Client: The target is a DUF4833 domain-containing protein from Bacteroidota: MNFLLSIWLVTMAMAPVREAPKAEPCECTIGNQFPTPPKDQGSLFYIQRTPNTNTIMYDVNLDRGVPNEEEPVRVYWLRYGENGQKEDLSYIQRHYAYGIKSRKLENNTFELRFVSYKKLPFYLSRSARDNRYHILATVNGKQIEVSRVFLQIEGGSFWLPNVVCAQVKGVDPVSGKEVIQSFKP

The starting nanobody is: QVQLVESGGGLVQAGGSLRLSCTASGYIFSRSIMAWYRQAPGKERELVAAIYPNGKTIYADSVKGRFTISRDNTKNTVSLQMDSLKPEDTAVYYCNADPPPDVPLRPGEFWGQGTQVTVSS

Co-folded model of the target and the binder:
């Protein structure tokens, strides 16, 4: 096989791959009055949403360096609408809104799903790069190491919100570049 | 101060009925999910039924079709109609109010003191 044919075959084998669909037609209106929560070794991601700045925190729950099998993620409020104080989720908030259902996989990896939105699995796993636990999700065909979820709510009530846009923000786990993907839930 | 006042508990034979009632302060009631929980001796507290401000309901599987939760926003009252009672329904029943996080000076959920329901064979 000649050298030019080999180059041509490699180029054709690397032709565009259709793994990354285009972003959903959804433009979240976020504004810049949302505080950035403190980040420590246990931090995974947080949820913010209109109309207030109260933030839901998702931290890994480690027992001797390994996620707790019963509750691998701790979920709690930071009440930035007041003084930023920590507050536990109520039973209903945990089981019907912001809580997480988990399923243990191999190698201390967990599949996580929001109790209120099960279409988007999150994966909790330890990265060999930094030996920390992270959340991975695939949104619109793009893999994201998740740091923030934003929900634009227009109408409804606190308990029955009308979510018009969801934005997932983080980094590409390979390149480390910022990735932002939005979709209509 | 927020108070939840329960009433309607008691002793009843299996197959019988009871109606529990709970009254709460107005500013938290109208925006809260109102709920009934129960705790049997030696067991953890469990959700029995909940009702959203708009009337949406949640029921534990063990009580579906037998229990009906309702709310009267003009009287700030949540009620639990319990029909076809079984001995396994014996527990202390607690009224609960779960207001939105944006309610001022909210310490979280609010709980009643509980009312005993005993279902005899």
């Amino acid at each position: 096989m000649n050298f030019l044919l080999s180059i041509w075959l490699v180029t054709m084998a690397m032709a565009p791959v259709r793994e990354a669909p285009k972003a959903e037609p959804c433009e979240c209106t976020i504004g810049n009055q949302f505080p950035t929560p403190p980040k420590d070794q246990g931090s995974l991601f947080y949820i913010q949403r209109t109309p207030n700045t109260n933030t839901i925190m998702y931290d890994v729950n480690l027992d001797r360096g390994v996620p707790n099998e019963e509750e691998p993620v701790r979920v709690y409020w930071l009440r930035y609408g007041e003084n930023g104080q920590k507050e536990d989720l109520s039973y209903i908030q945990r089981h019907y809104a912001y809580g997480i259902k988990s399923r243990k996989l191999e190698n201390n990896t967990f599949e996580l799903r929001f109790v209120s939105y099960k279409k988007l699995p999150f994966y909790l796993s330890r990265s060999a790069r930094d030996n920390r636990y992270h959340i991975l999700a695939t949104v619109n065909g793009k893999q994201i190491e998740v740091s923030r979820v934003f929900l634009q709510i227009e109408g409804g009530s606190f308990w029955l919100p009308n979510v018009v846009c969801a934005q997932v923000k983080g980094v590409d786990p390979v390149s480390g570049k910022e990735v932002i993907q939005s979709f209509k839930p | 101060q927020v108070q939840l006042v329960e009433s309607g508990g008691g002793l009843v034979q299996a197959g019988g009925s009871l109606r529990l009632s709970c009254t709460a302060s107005g500013y938290i009631f109208s925006r809260s999910i109102m709920a009934w929980y129960r705790q049997a001796p030696g067991k953890e507290r469990e959700l029995v039924a909940a009702i959203y401000p708009n009337g949406k309901t949640i029921y534990a599987d063990s009580v579906k079709g037998r229990f009906t939760i309702s709310r009267d926003n003009t009287k700030n009252t949540v009620s639990l109609q319990m029909d076809s009672l079984k001995p396994e329904d014996t527990a202390v029943y607690y009224c609960n109010a779960d207001p939105p996080p944006d309610v001022p000076l909210r310490p979280g959920e609010f709980w009643g003191q509980g009312t005993q329901v005993t279902v005899s064979s």

Where do they meet?

Consultant: The nanobody's CDR1 and CDR2 gather around target W159, its framework meets helical Y91, and CDR3 reaches F158, W77 and R79. Numbering is sequential along each chain. All structures and binding effects here are computed, not measured.

Client: The first round changes E to Q at position 109, in CDR3, where E109 rests against target S90. What happens?

Consultant: It scores level with the start, which remains the baseline. Q109 has no steady contact, suggesting the one with S90 matters little.

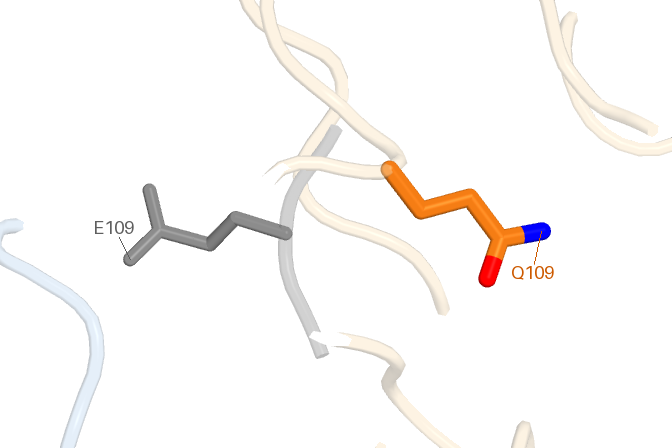
Position 109 changes from E (old side chains gray) to Q (new ones orange), overlaid on the new pose, with no target residue (blue) near enough to draw. Dashes in these pictures mark polar contacts in a single prediction; the text follows the consensus of the predictions, so the two can differ.

Client: What about N to W at position 54, P to Y at 101 and P to R at 104? Binder N54, in CDR2, contacts target L160. P101 lies against W77 and F158, its backbone hydrogen-bonding to R79, and P104 grazes E82.

Consultant: This scores far below the baseline. No reliable pose emerges, so the cause is unclear.

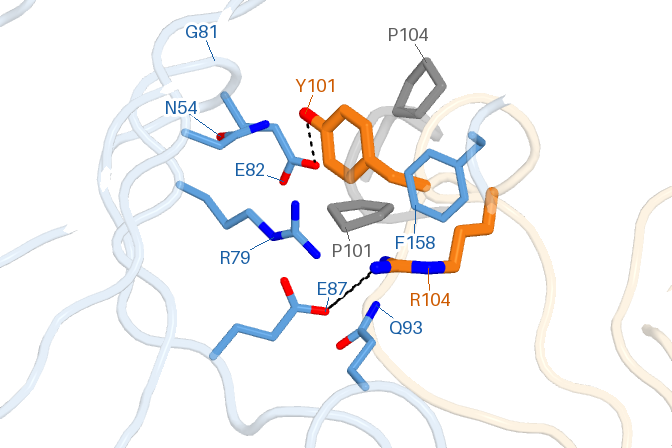
P to Y at 101 and P to R at 104, near target R79, E82 and F158.

Client: Next comes I to V at position 33, in CDR1, with G to R at 108. I33 sits against target I92 and W159; G108 brushes E87.

Consultant: The pair is a better predicted binder and becomes the baseline. V33 keeps both contacts, while E109 loses S90. R108 forms salt bridges with target E82 and E87, despite the like-charged R79 nearby, and binder R106 also pairs with E82. Charge matching plausibly helps, though neither change is isolated.

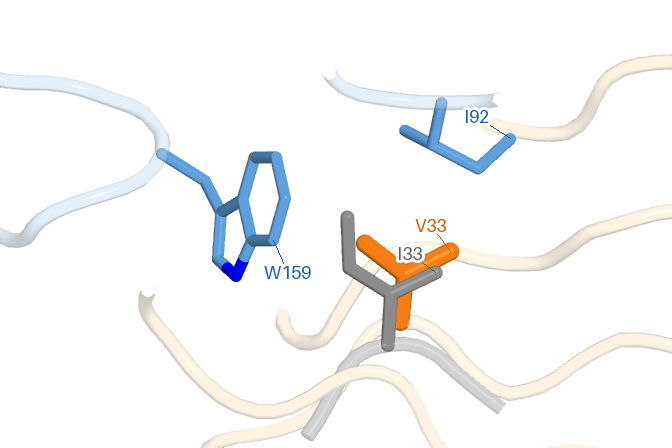
I to V at 33, beside target I92 and W159.

Client: And P to V at position 101, D to L at 102 and R to N at 108? P101 meets target W77, F158 and R79, D102 skims N52, and R108 bridges E82 and E87.

Consultant: They are expected to reduce affinity sharply. The pose is uncertain, so lost salt bridges are only a possible cause.

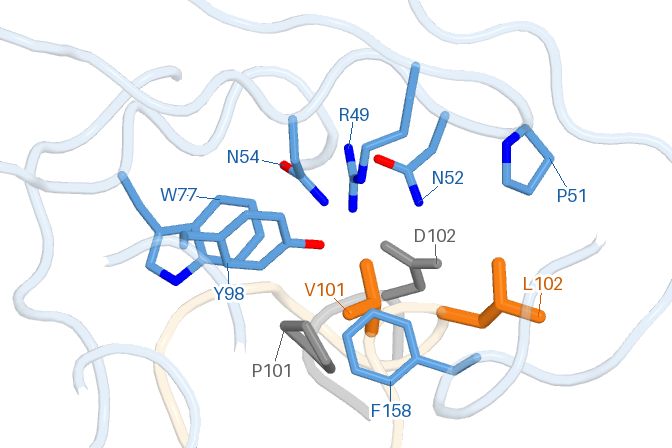
P to V at 101 and D to L at 102, overlaid on the earlier pose near target N52, W77 and F158.

Client: How does E to Q at position 109 fare on this baseline, where E109 only grazes target S90?

Consultant: Now it scores above the baseline and is kept. Q109 still just grazes S90, but binder P104 settles against E82. Removing a negative charge may favor R108's pairing with the target's acids, which would explain why background matters.

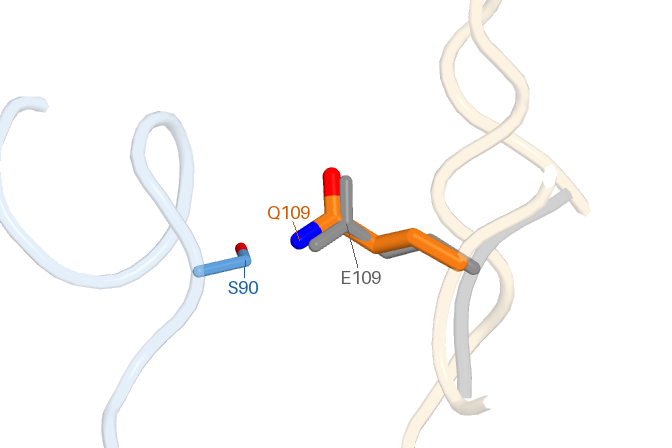
E to Q at 109, beside target S90.

Client: What of V to S at position 33, where valine contacts target I92 and W159?

Consultant: That is a much poorer predicted binder. S33 keeps W159 but loses I92, which binder Y52 picks up, and P104 leaves E82. A small polar side chain probably suits this hydrophobic patch badly.

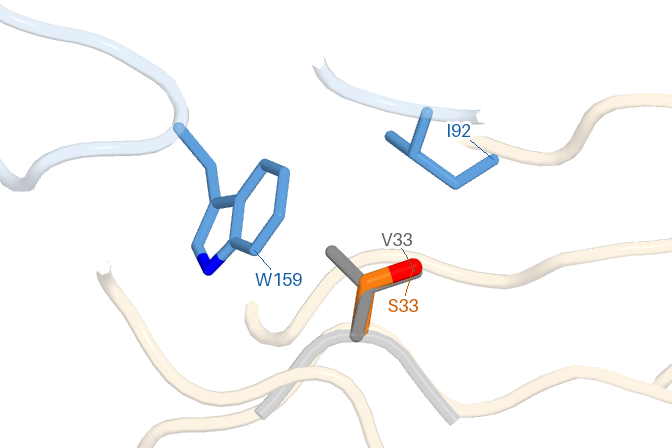
V to S at 33, with target I92 and W159.

Client: Then S to R at position 30, P to L at 99 and P to D at 100? S30 has no steady contact, P99 brushes target W159, and P100 leans on F158.

Consultant: Together they are expected to enhance affinity, and all enter the baseline. R30 stays free, L99 grazes W159, and D100 skims S157, F158 and W159. P104 leaves E82, but binder D102 gains a salt bridge with target R49 and a hydrogen bond to N52. Replacing two rigid prolines may let CDR3 settle differently, though no single change can take credit.

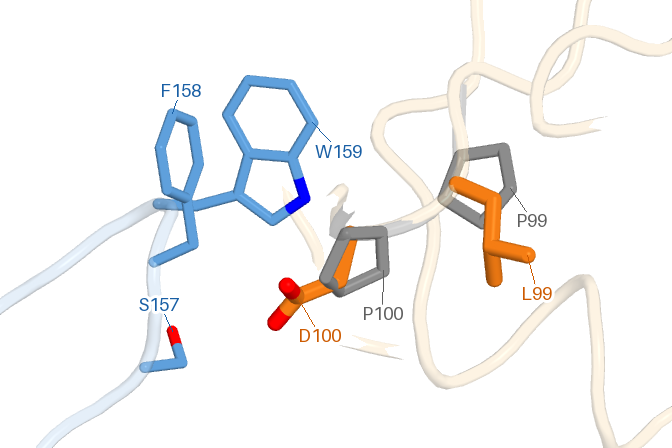
P to L at 99 and P to D at 100, along target S157, F158 and W159.

Client: Suppose we change D to E at position 100, where the aspartate lightly touches target residues 157 to 159?

Consultant: It scores below the baseline. E100 presses on F158 and W159, and D102 adds a hydrogen bond to target N54, so the contacts don't explain the decline.

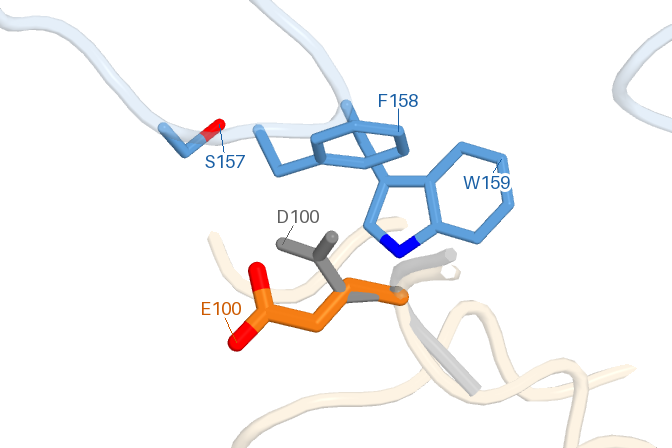
D to E at 100, beside target S157, F158 and W159.

Client: And R to P at position 106 with R to Y at 108? Both arginines pair with target E82, and R108 also with E87.

Consultant: Predicted affinity falls steeply, with no dependable pose. Removing both positive charges facing the acidic patch is a likely reason, though proline could also distort the loop.

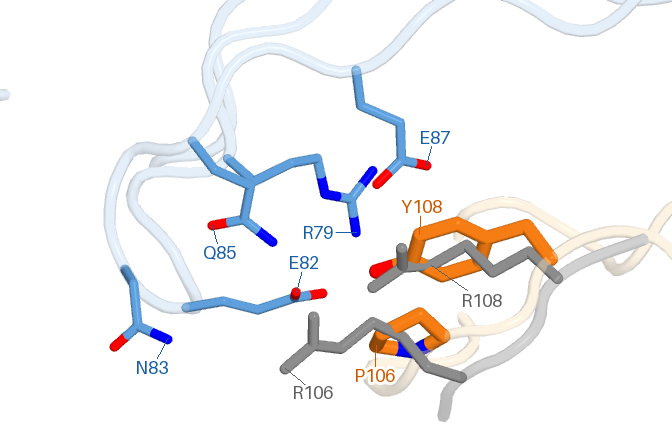
R to P at 106 and R to Y at 108, overlaid on the earlier pose near target R79, E82 and E87.

Client: How about S to Y at position 32 and I to M at 58? S32 grazes target W159, while I58, in CDR2, rests on Y96.

Consultant: The result scores well below the baseline. M58 retains Y96, but Y32 finds no steady partner, binder N54 loses L160, and D98 loses W159. The added bulk may disturb the fit around that target loop.

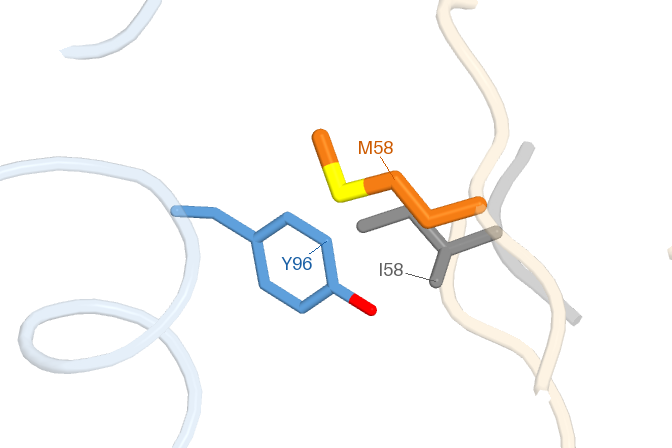
I to M at 58, beside target Y96.

Client: What does P to Y at position 101 do alone? The proline contacts target W77 and F158 and hydrogen-bonds to R79 through its backbone.

Consultant: Predicted affinity is essentially unchanged, so P101 stays. Y101 preserves those contacts and adds Q93, while D102 gains a salt bridge with R79. Either ring seems to suit these aromatic neighbors.

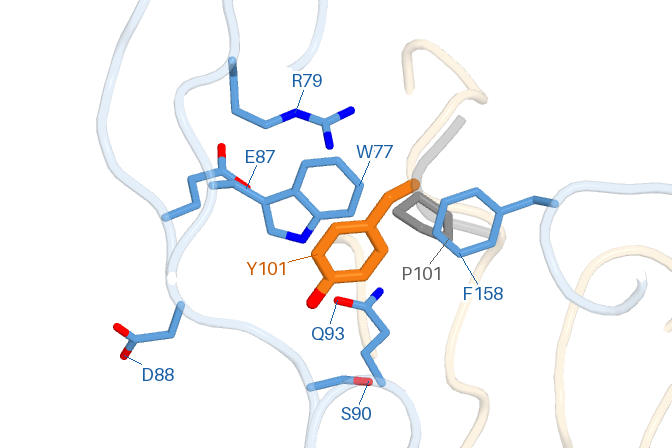
P to Y at 101, among target W77, R79, Q93 and F158.

Client: Next is Y to I at position 52 with D to S at 98. Both old residues contact target W159, and D98 hydrogen-bonds to S90.

Consultant: This is a far poorer predicted binder. I52 still reaches W159, but S98 holds neither contact, binder N54 loses L160, and R106 lies near positive R79. Losing the aromatic ring, the aspartate's hydrogen bond or both could be responsible.

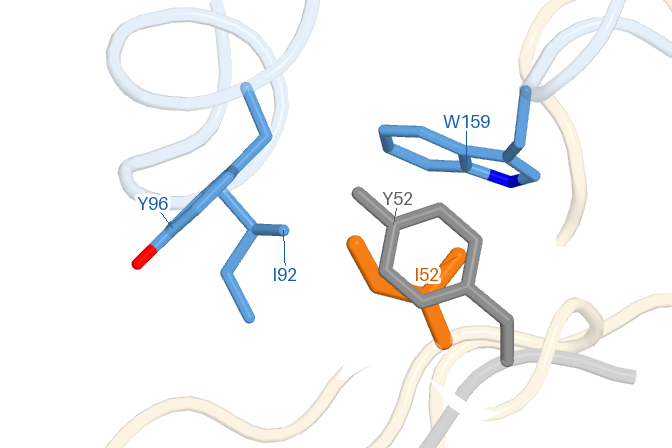
Y to I at 52, near target I92, Y96 and W159.

Client: And D to W at position 100 with D to E at 102? D100 skims target residues 157 to 159; D102 engages R49, N52 and F158.

Consultant: Expect greatly reduced affinity. W100 lies against F158 and W159, and R108 against R79. E102 keeps both polar links but loses F158. The longer side chains may fit this stretch poorly.

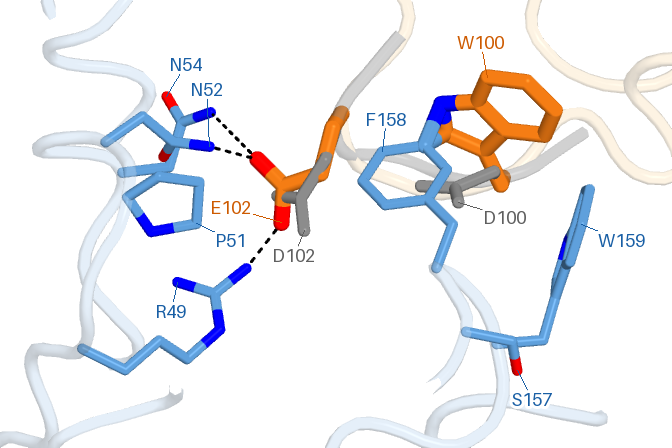
D to W at 100 and D to E at 102, near target R49, N52, F158 and W159.

Client: What about V to F at position 33, D to Y at 100 and P to Q at 101? V33 now contacts target W159, D100 grazes it, and P101 meets W77, F158 and R79.

Consultant: They score far below the baseline. F33 reaches I92 and W159, Y100 meets W159, and R108 rests on E87. However, Q101 retains only F158, and D98 loses W159. Crowding and the lost hold on W77 and R79 may both contribute.

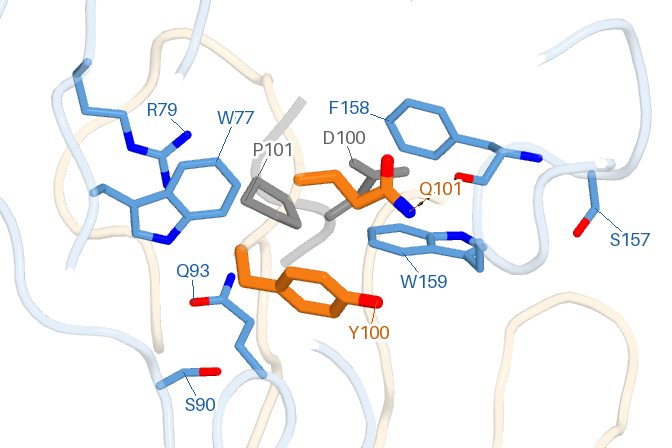
D to Y at 100 and P to Q at 101, near target W77, R79, F158 and W159.

Client: Consider D to Y at position 98, P to Y at 101 and D to F at 102. D98 engages target S90 and W159, P101 meets W77, F158 and R79, and D102 contacts R49, N52 and F158.

Consultant: It is a much poorer predicted binder, without a trustworthy pose. Since Y101 alone is tolerated, suspicion falls on replacing the aspartates and their polar links.

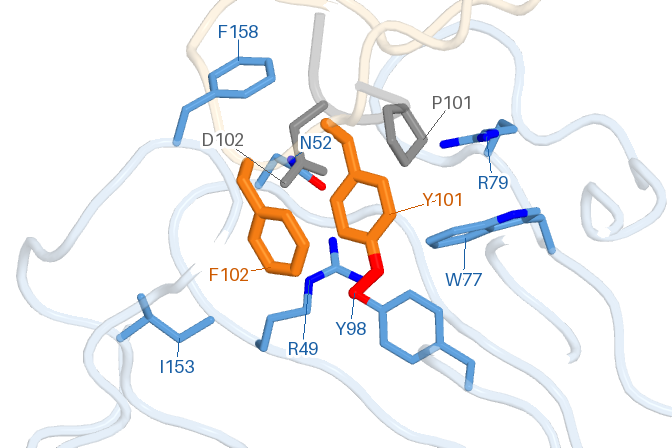
P to Y at 101 and D to F at 102, near target R49, N52, W77 and F158.

Client: And S to W at position 32, Y to M at 52 and R to Y at 108? S32 brushes target W159, Y52 rests on it, and R108 bridges E82 and E87.

Consultant: These are expected to reduce affinity. W32 has no steady contact, M52 keeps W159, and L99 gains a backbone hydrogen bond to it. Y108 lies against and hydrogen-bonds to R79, which R106 also approaches. That probably fails to replace the lost salt bridges.

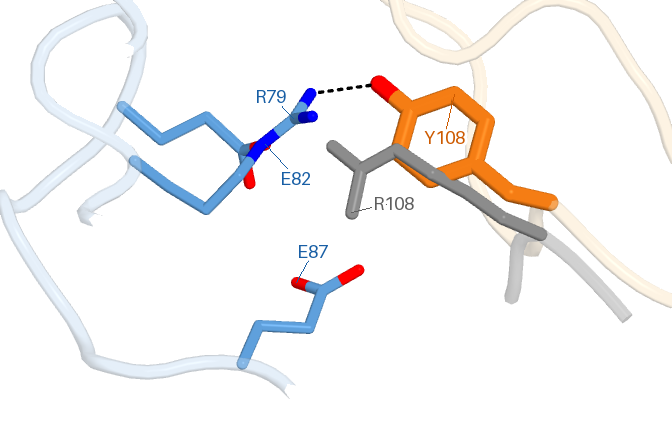
R to Y at 108, beside target R79, E82 and E87.

Client: Which design comes out best?

Consultant: The one carrying R30, V33, L99, D100, R108 and Q109, a far better predicted binder than the start, with a confidently modelled interface: QVQLVESGGGLVQAGGSLRLSCTASGYIFRRSVMAWYRQAPGKERELVAAIYPNGKTIYADSVKGRFTISRDNTKNTVSLQMDSLKPEDTAVYYCNADLDPDVPLRPRQFWGQGTQVTVSS

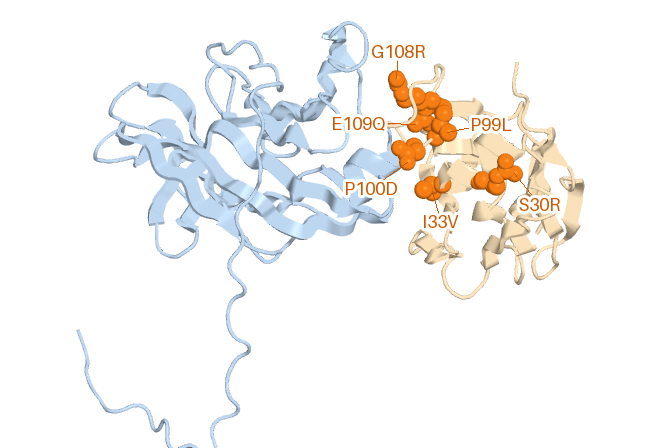
The final complex, target pale blue and binder pale orange, with side chains that differ from the start as orange spheres.

Client: So what does this target want?

Consultant: The predictions favor hydrophobic cover for target W159 from binder V33, Y52 and P53. Binder Y37 and L47 cover Y91, I58 meets Y96, and N54 meets L160. In CDR3, they favor aspartate at 98 for target S90 and at 102 for R49 and N52, proline or tyrosine at 101 against W77 and F158, and arginines at 106 and 108 facing E82 and E87, with neutral glutamine at 109.

They disfavor serine at 33 and glutamate at 100. Less certainly, since those changes come in groups, avoid aromatics at 32 or 100, replacing Y52, and stripping the charges that pair CDR3 with the target.